# Fitting a helical minibinder to Golgi phosphoprotein 3

The target is Golgi phosphoprotein 3 (GPP34) from Streptosporangiaceae, possibly a single domain of it: MHDNSTGRIRLHARLAGLGLAAAILGELMLTGRTTVGLAAGQIRLVVLDTTPPEDALVRTALGHIIAEPSHRFHTWLQFFARTALADVAARMTAEGLLRPPGGRLSRRQAPADVNVAAWPGGRVNLAIQRGERLNVQDSVLLGLLVATGGNRLVLWEQSPKYFADSIAALPAPLRELIAQTEAAVGDSIISRR

The starting design is a 63-residue minibinder with three helices: MSEEEKRIRKIVKEFPPSLRGDIGDFQLIYVLLSYALGSKYVKKALEWYKLVIKVIEEVDKEE

Predicted complex (target, then binder):
Amino acid sequence: MHDNSTGRIRLHARLAGLGLAAAILGELMLTGRTTVGLAAGQIRLVVLDTTPPEDALVRTALGHIIAEPSHRFHTWLQFFARTALADVAARMTAEGLLRPPGGRLSRRQAPADVNVAAWPGGRVNLAIQRGERLNVQDSVLLGLLVATGGNRLVLWEQSPKYFADSIAALPAPLRELIAQTEAAVGDSIISRR
Amino acid sequence: MSEEEKRIRKIVKEFPPSLRGDIGDFQLIYVLLSYALGSKYVKKALEWYKLVIKVIEEVDKEE
């Protein structure tokens, strides 16, 4: 209540919300349900396939887009960002991957695993160190980390050329997703005064 | 202590104590993004997150 970290948690929650909203929209693009189009000078989501995704969060997002297809991409990103963190966290909690709010994951088994190379951040970090090409999903993940500023706290090395090359190799809709996320993050930071 | 744990400690110690929570917050964000993007490695990402939180707590107690 008097904690300076409360202000930091709120800022990170907004950035996480934007990144997670972008990830949900990215999943729709990766599975062929939506793409990006230009209409009347505005970037919009375009529905390509209404087949319901198996994941409930992604399915619900698609349902919103189908019901109101005229909104700008930016509007969808902001709309989903309002609840994305809570929704994803709640889903992970229901699956037993996270503990309920106010609690922590059990630490009875100490994380003494010497082979953490399967760590998702380790995969991306190793690819950067080796100059290896990421798959599309990991490239989107990298792009979103960079767009939200999280790369500085997650990645061992900062390689702007590698980041730019990885993002440039993405299909155009996913490149636009990352660009729109970066813009939304910038707006969010400026409006915090 | 594992090689990854040693690396995490080095990174954590490079930050002032007031900013170490940001490391944990962004690791959690990374787990959430991995989950949302359908990564098959999400359980490993959670194990990594637990390790980062453990190290942050240990470093904070040492100081």

The site on the target combines helices rich in small and hydrophobic residues with several loops, including one near the N-terminus and others that carry W119 and W156. All structures and outcomes here are computational: a prediction, not an assay, decides how each change fares. Each variant is made from the running best and compared with it.

## Helices 2 and 3 against the target

What happens with L33M, in the binder's helix 2? Predicted affinity rises sharply, and this variant becomes the running best. The starting design cannot be placed reliably on the target, but now M33 nestles among target residues G19, L20, A23, L141, L144 and L145. Methionine is longer and more flexible than leucine, which probably helps it fit between these target helices.

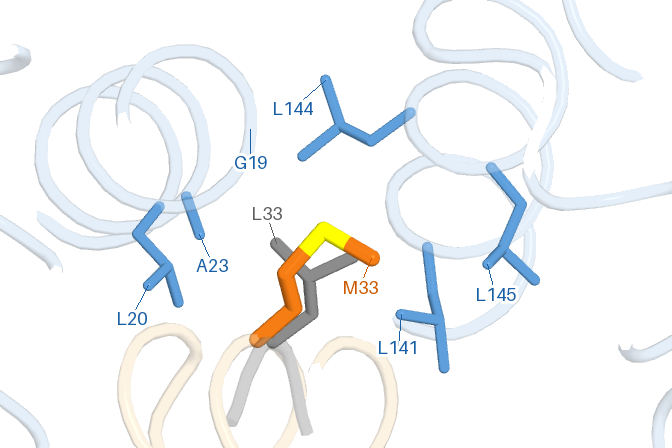
L33M, with the old side chain in gray, the new one in orange, and target residues G19, L20, A23, L141, L144 and L145 in blue. Dashes in these pictures mark polar contacts in a single prediction; the text goes by what most predictions agree on, which may be fewer bonds.

Does removing a hydroxyl from helix 3 with Y49F matter? Predicted affinity falls. Y49 rests on target L105, whereas F49 only grazes target W119. Binder residues K50 and L51 gain contacts, but these apparently do not make up for the ring leaving L105.

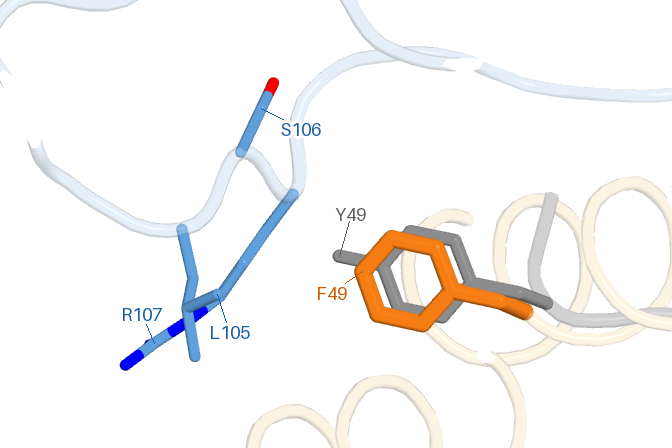
Y49F, shown with target residues L105, S106 and R107.

How does a second methionine in helix 2, A36M, fare? It is predicted to weaken binding greatly. A36 sits against target A23, and with methionine there the binder has no dependable placement. The likely reason is that the helices approach too closely for a long side chain.

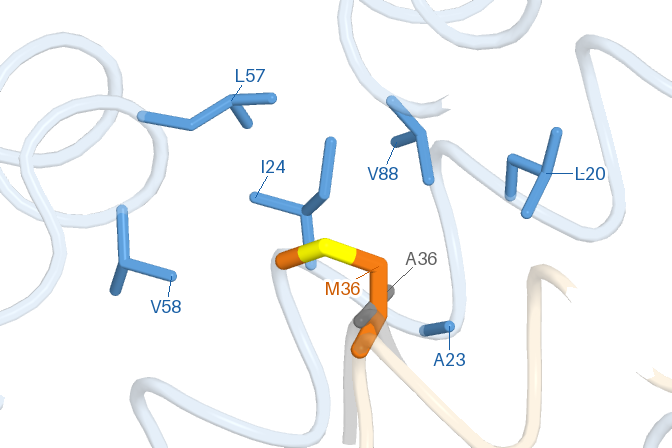
A36M among target residues L20, A23, I24, L57, V58 and V88.

What about L46K, which adds a positive charge to helix 3? Predicted affinity is far lower. L46 lies on a hydrophobic patch formed by target M92, L97 and L105, and the lysine variant finds no clear position on the target. Burying a charge on that patch is probably costly.

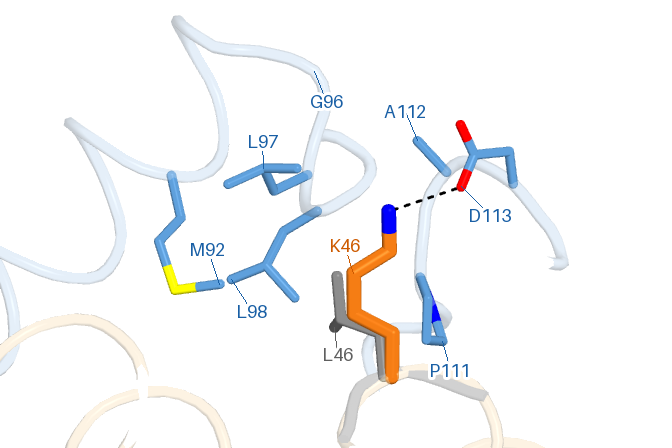
L46K near target residues M92, L97, L98 and P111.

What does an aromatic ring do in helix 2, with L28Y? Predicted affinity decreases. L28 only brushes target L98 and G103, while Y28 lies against L98, R108 and Q109 and hydrogen-bonds to Q109. However, the binder shifts, taking its A36 off target A23 and its W48 off target W119. The local gain seems to come at the expense of the wider fit.

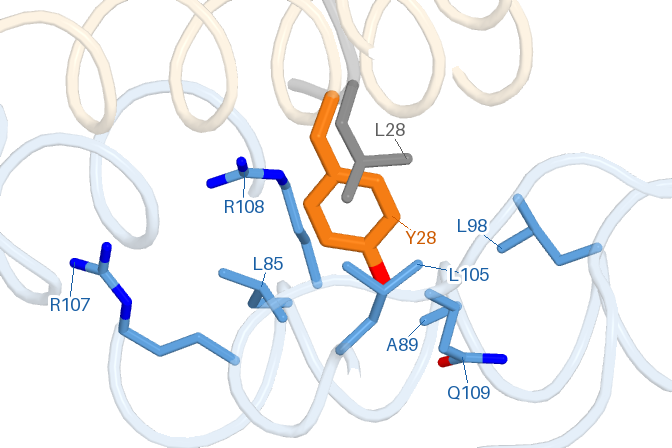
L28Y, with target residues including L98, R108 and Q109.

And a polar ring in place of alanine, A36H? Predicted affinity falls steeply. The modelled complex again becomes uncertain, leaving no reliable counterpart to alanine's contact with target A23. Histidine and methionine differ chemically but are both much larger than alanine, which points to size as the problem.

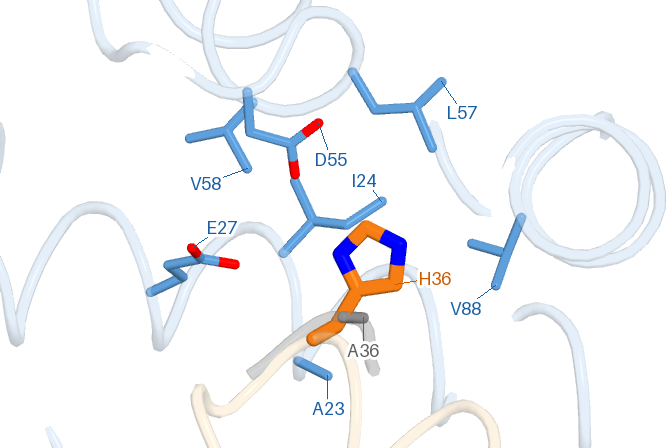
A36H among target residues A23, I24, E27, D55 and L57.

What follows from Y49P in helix 3? This change is predicted to impair binding severely. Tyrosine's contact with target L105 disappears, and proline finds no lasting partner. Farther away, binder D22 and Y41 lose target L153 and R123, respectively. Proline cannot donate a backbone hydrogen bond, so it may distort the helix as well.

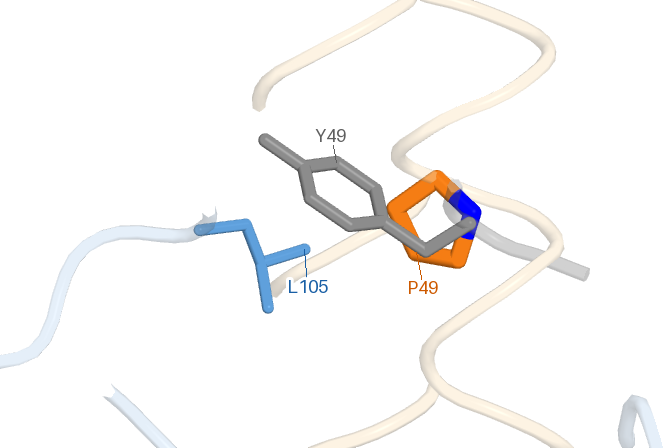
Y49P beside target L105.

## The loops around the site

What if D25E in helix 2 and K50E in helix 3 come together? Predicted affinity increases, and both changes enter the running best. D25 hardly reaches target H12, but E25 lies along target I9, L11 and H12 and hydrogen-bonds to the backbone of R10, L11 and H12. Meanwhile, E50 keeps little of lysine's contact with target L105, and binder D22 loses its salt bridge to target R8. The extra reach of E25 is a plausible explanation, though this variant cannot separate the two changes.

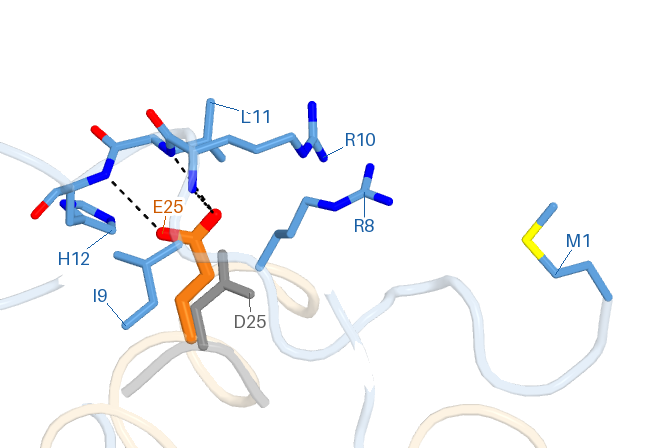
D25E beside target residues R8, I9, R10, L11 and H12.

Does adding a hydroxyl with F15Y, in the loop after the binder's helix 1, make a difference? Predicted affinity is much lower. Both rings contact target L153, and tyrosine adds a hydrogen bond to the backbone of target R152. Elsewhere, binder E47 loses target P111 while other contacts form. The contacts do not readily explain so large a drop.

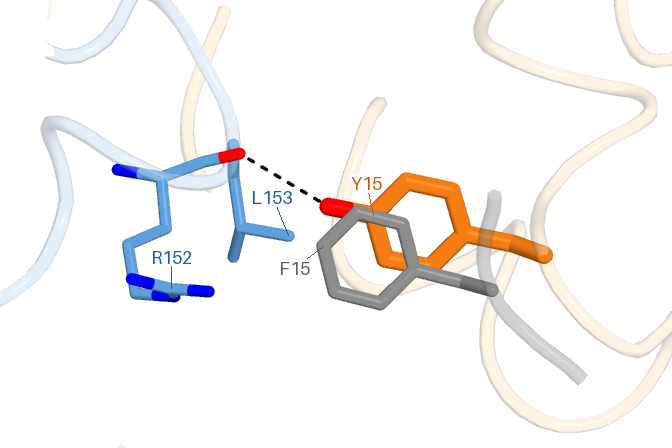
F15Y with target residues R152 and L153.

How about a smaller aromatic in helix 3, W48Y? It is predicted to strengthen binding and is carried forward. W48 leans on target W119 and W156, whereas Y48 keeps W119 and hydrogen-bonds to W156. Binder I11 also gains target L153, and binder F26 gains target T148, suggesting that the smaller ring lets neighboring surfaces settle together.

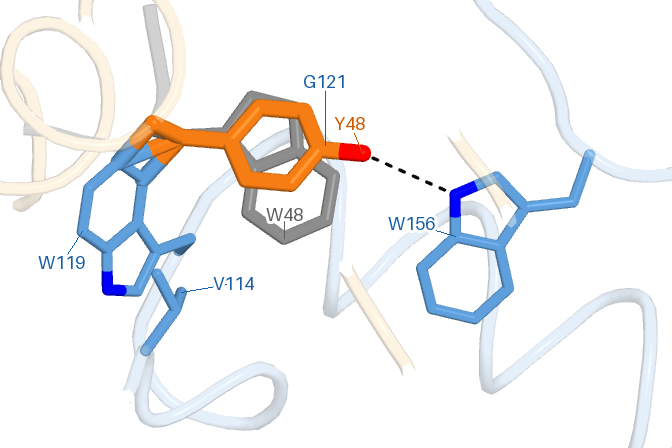
W48Y with target residues V114, W119, G121 and W156.

## The two ends of helix 2

What does L37H do near the C-terminal end of helix 2? Predicted affinity decreases sharply. L37 fits among target A23, G26, V140 and L141, with a backbone hydrogen bond to Q137. Histidine retains only Q137 as a partner, and the polar ring appears poorly suited to this hydrophobic pocket.

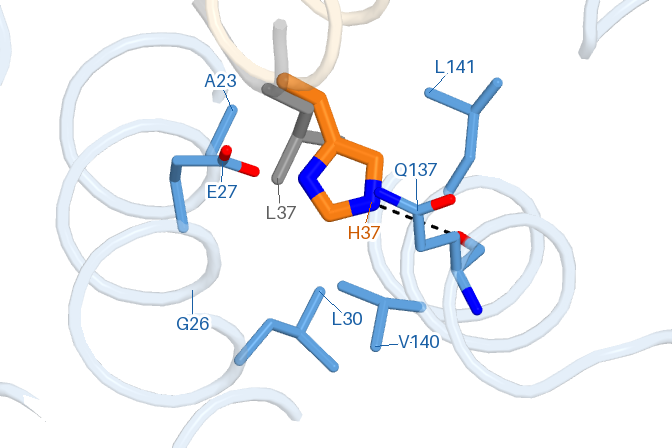
L37H among target residues A23, G26, Q137, V140 and L141.

Toward the other end, what comes of the hydrophobic change E25L? Predicted affinity falls a long way. Leucine touches target H12 but cannot make glutamate's hydrogen bonds to the backbone of R10, L11 and H12. Binder L28 and I29 also lose target I9, so glutamate may hold this loop against the helix.

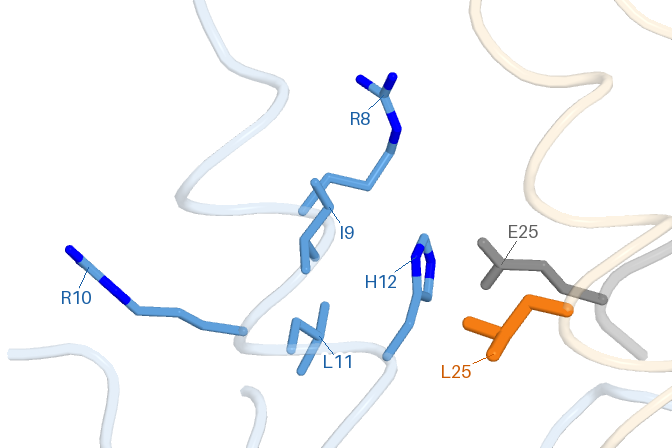
E25L beside target residues R8 through H12.

What about E25Q, which keeps the length and removes the charge? It is predicted to weaken binding greatly. Glutamine hydrogen-bonds only to target H12, and binder L28 again loses target I9. A carboxylate can accept hydrogen bonds from several backbone NH groups at once, a role the neutral amide seems unable to fill here.

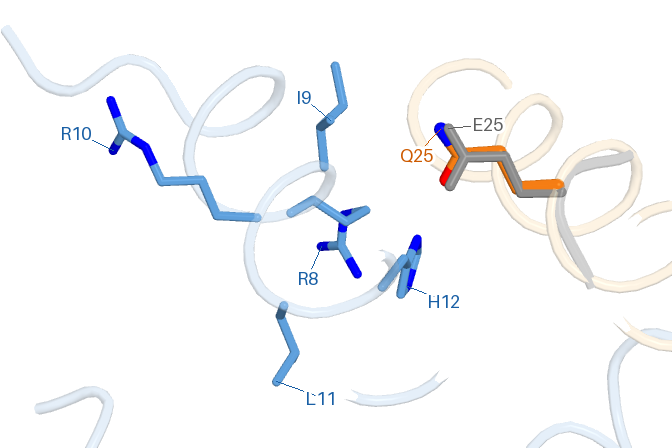
E25Q beside target residues R8 through H12.

## Helix 3 and the neighboring core

How does trading a ring for a charge, Y48K, turn out? Predicted affinity is far lower. Y48 rests on target W119 and hydrogen-bonds to target W156, but with lysine the binder's placement becomes unreliable. Since both tryptophan and tyrosine support a defined complex, an aromatic ring is probably what this position needs.

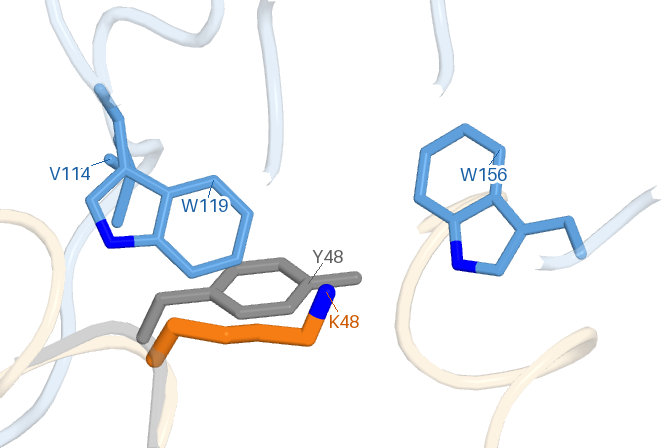
Y48K with target residues V114, W119 and W156.

And the opposite kind of trade one turn earlier, K44F? Predicted affinity falls steeply. K44 only skims target A118 and W119, while phenylalanine makes fuller contact with W119. Yet binder E4 loses target V116, and binder I11 and I23 lose target L153. The new ring may nudge the rest of the binder out of place.

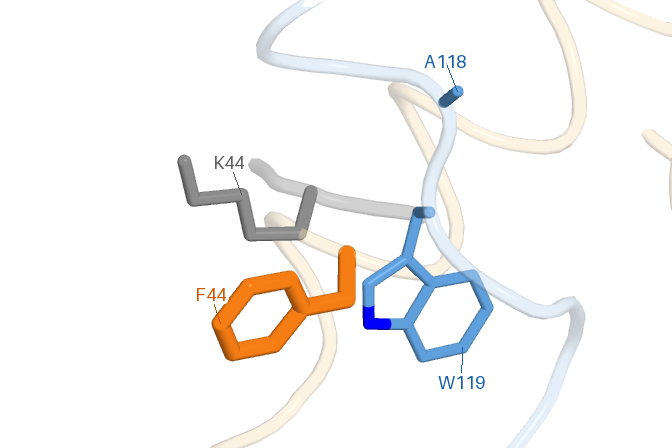
K44F beside target A118 and W119.

What happens when E25D and M33L restore two starting residues in helix 2? Together they are predicted to impair binding severely. D25 reaches only target H12, giving up the hydrogen bonds to R10 and L11. L33 keeps target G19, L20 and L141 but loses A23 and L144. Both side chains seem to fall short, although their shares of the loss cannot be separated.

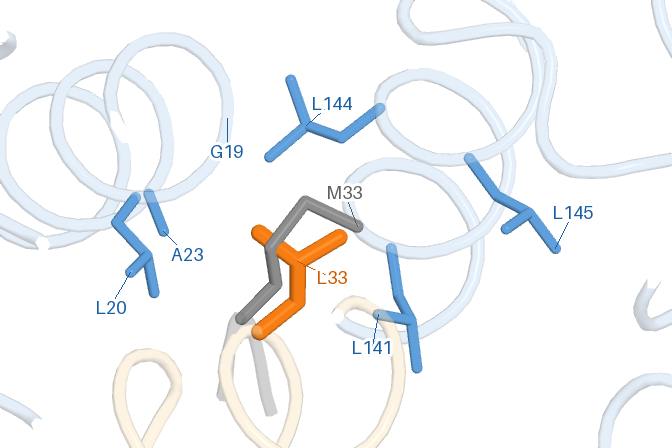
M33L among target residues G19, L20, A23, L141, L144 and L145.

What does a branched hydrophobic residue do in helix 3, with K44I? Predicted affinity decreases greatly. Like lysine, isoleucine makes only glancing contact with target A118 and W119, so the local contacts offer no explanation. Farther off, binder E25 loses target I9 and its hydrogen bond to target R10. Taken with K44F, this hints that the position prefers a polar or charged residue.

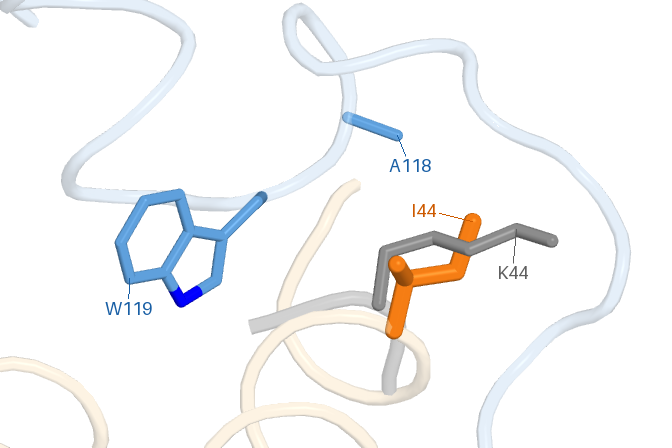
K44I beside target A118 and W119.

How does a negative charge fare in helix 3, with L46E? Predicted affinity is much lower. Leucine lies on target L97 and L98, whereas glutamate moves to target P111 and V114 and hydrogen-bonds to the backbone of D113 and V114. The binder shifts, and its E25 loses part of its hold on the target's N-terminal loop. The hydrophobic patch appears to accept neither charge.

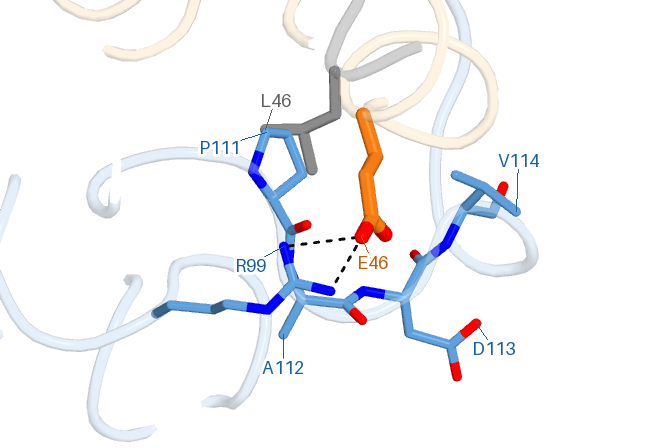
L46E, with the old binder laid onto the new pose, near target residues R99, P111, A112, D113 and V114.

## The whole interface

The best design overall carries D25E, L33M, W48Y and K50E. Its predicted affinity is far higher than that of the start, and its interface is modelled with confidence.

Its sequence is: MSEEEKRIRKIVKEFPPSLRGDIGEFQLIYVLMSYALGSKYVKKALEYYELVIKVIEEVDKEE

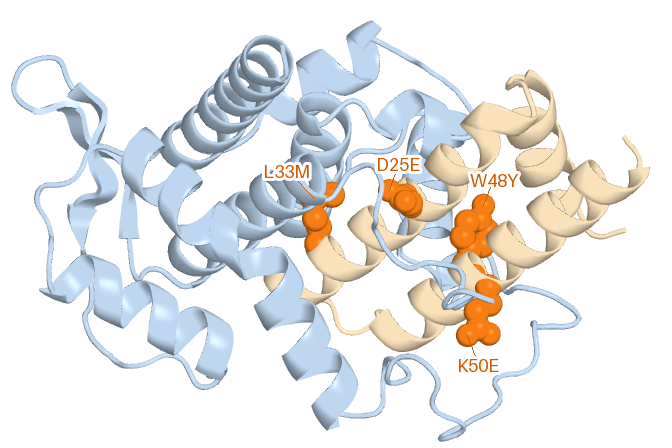
The final complex, with the target in pale blue, the binder in pale orange and the side chains that differ from the start as orange spheres.

## What this target wants from a binder

The predictions favor a binder whose helix 2 carries the interface, with flexible methionine at 33, small alanine at 36 and hydrophobic leucine at 37. Binder F26, Y30, L32 and Y35 extend that face, though none was varied. At 25 they favor glutamate, which seems to have both the length and the charge to hold the backbone of target R10 to H12.

Around that helix, they favor phenylalanine at 15, a hydrophobic leucine at 46, and tyrosine at 48 beside the target's tryptophans. They also favor keeping the binder's K44 and Y49, although neither makes a firm contact in the final model.

They argue against bulk at 36, charge at 46, histidine at 37, lysine at 48, hydrophobic replacements at 44 and proline at 49. They also caution against judging a change by one new contact: F15Y, L28Y and L46E each add hydrogen bonding to the target, and each lowers predicted affinity.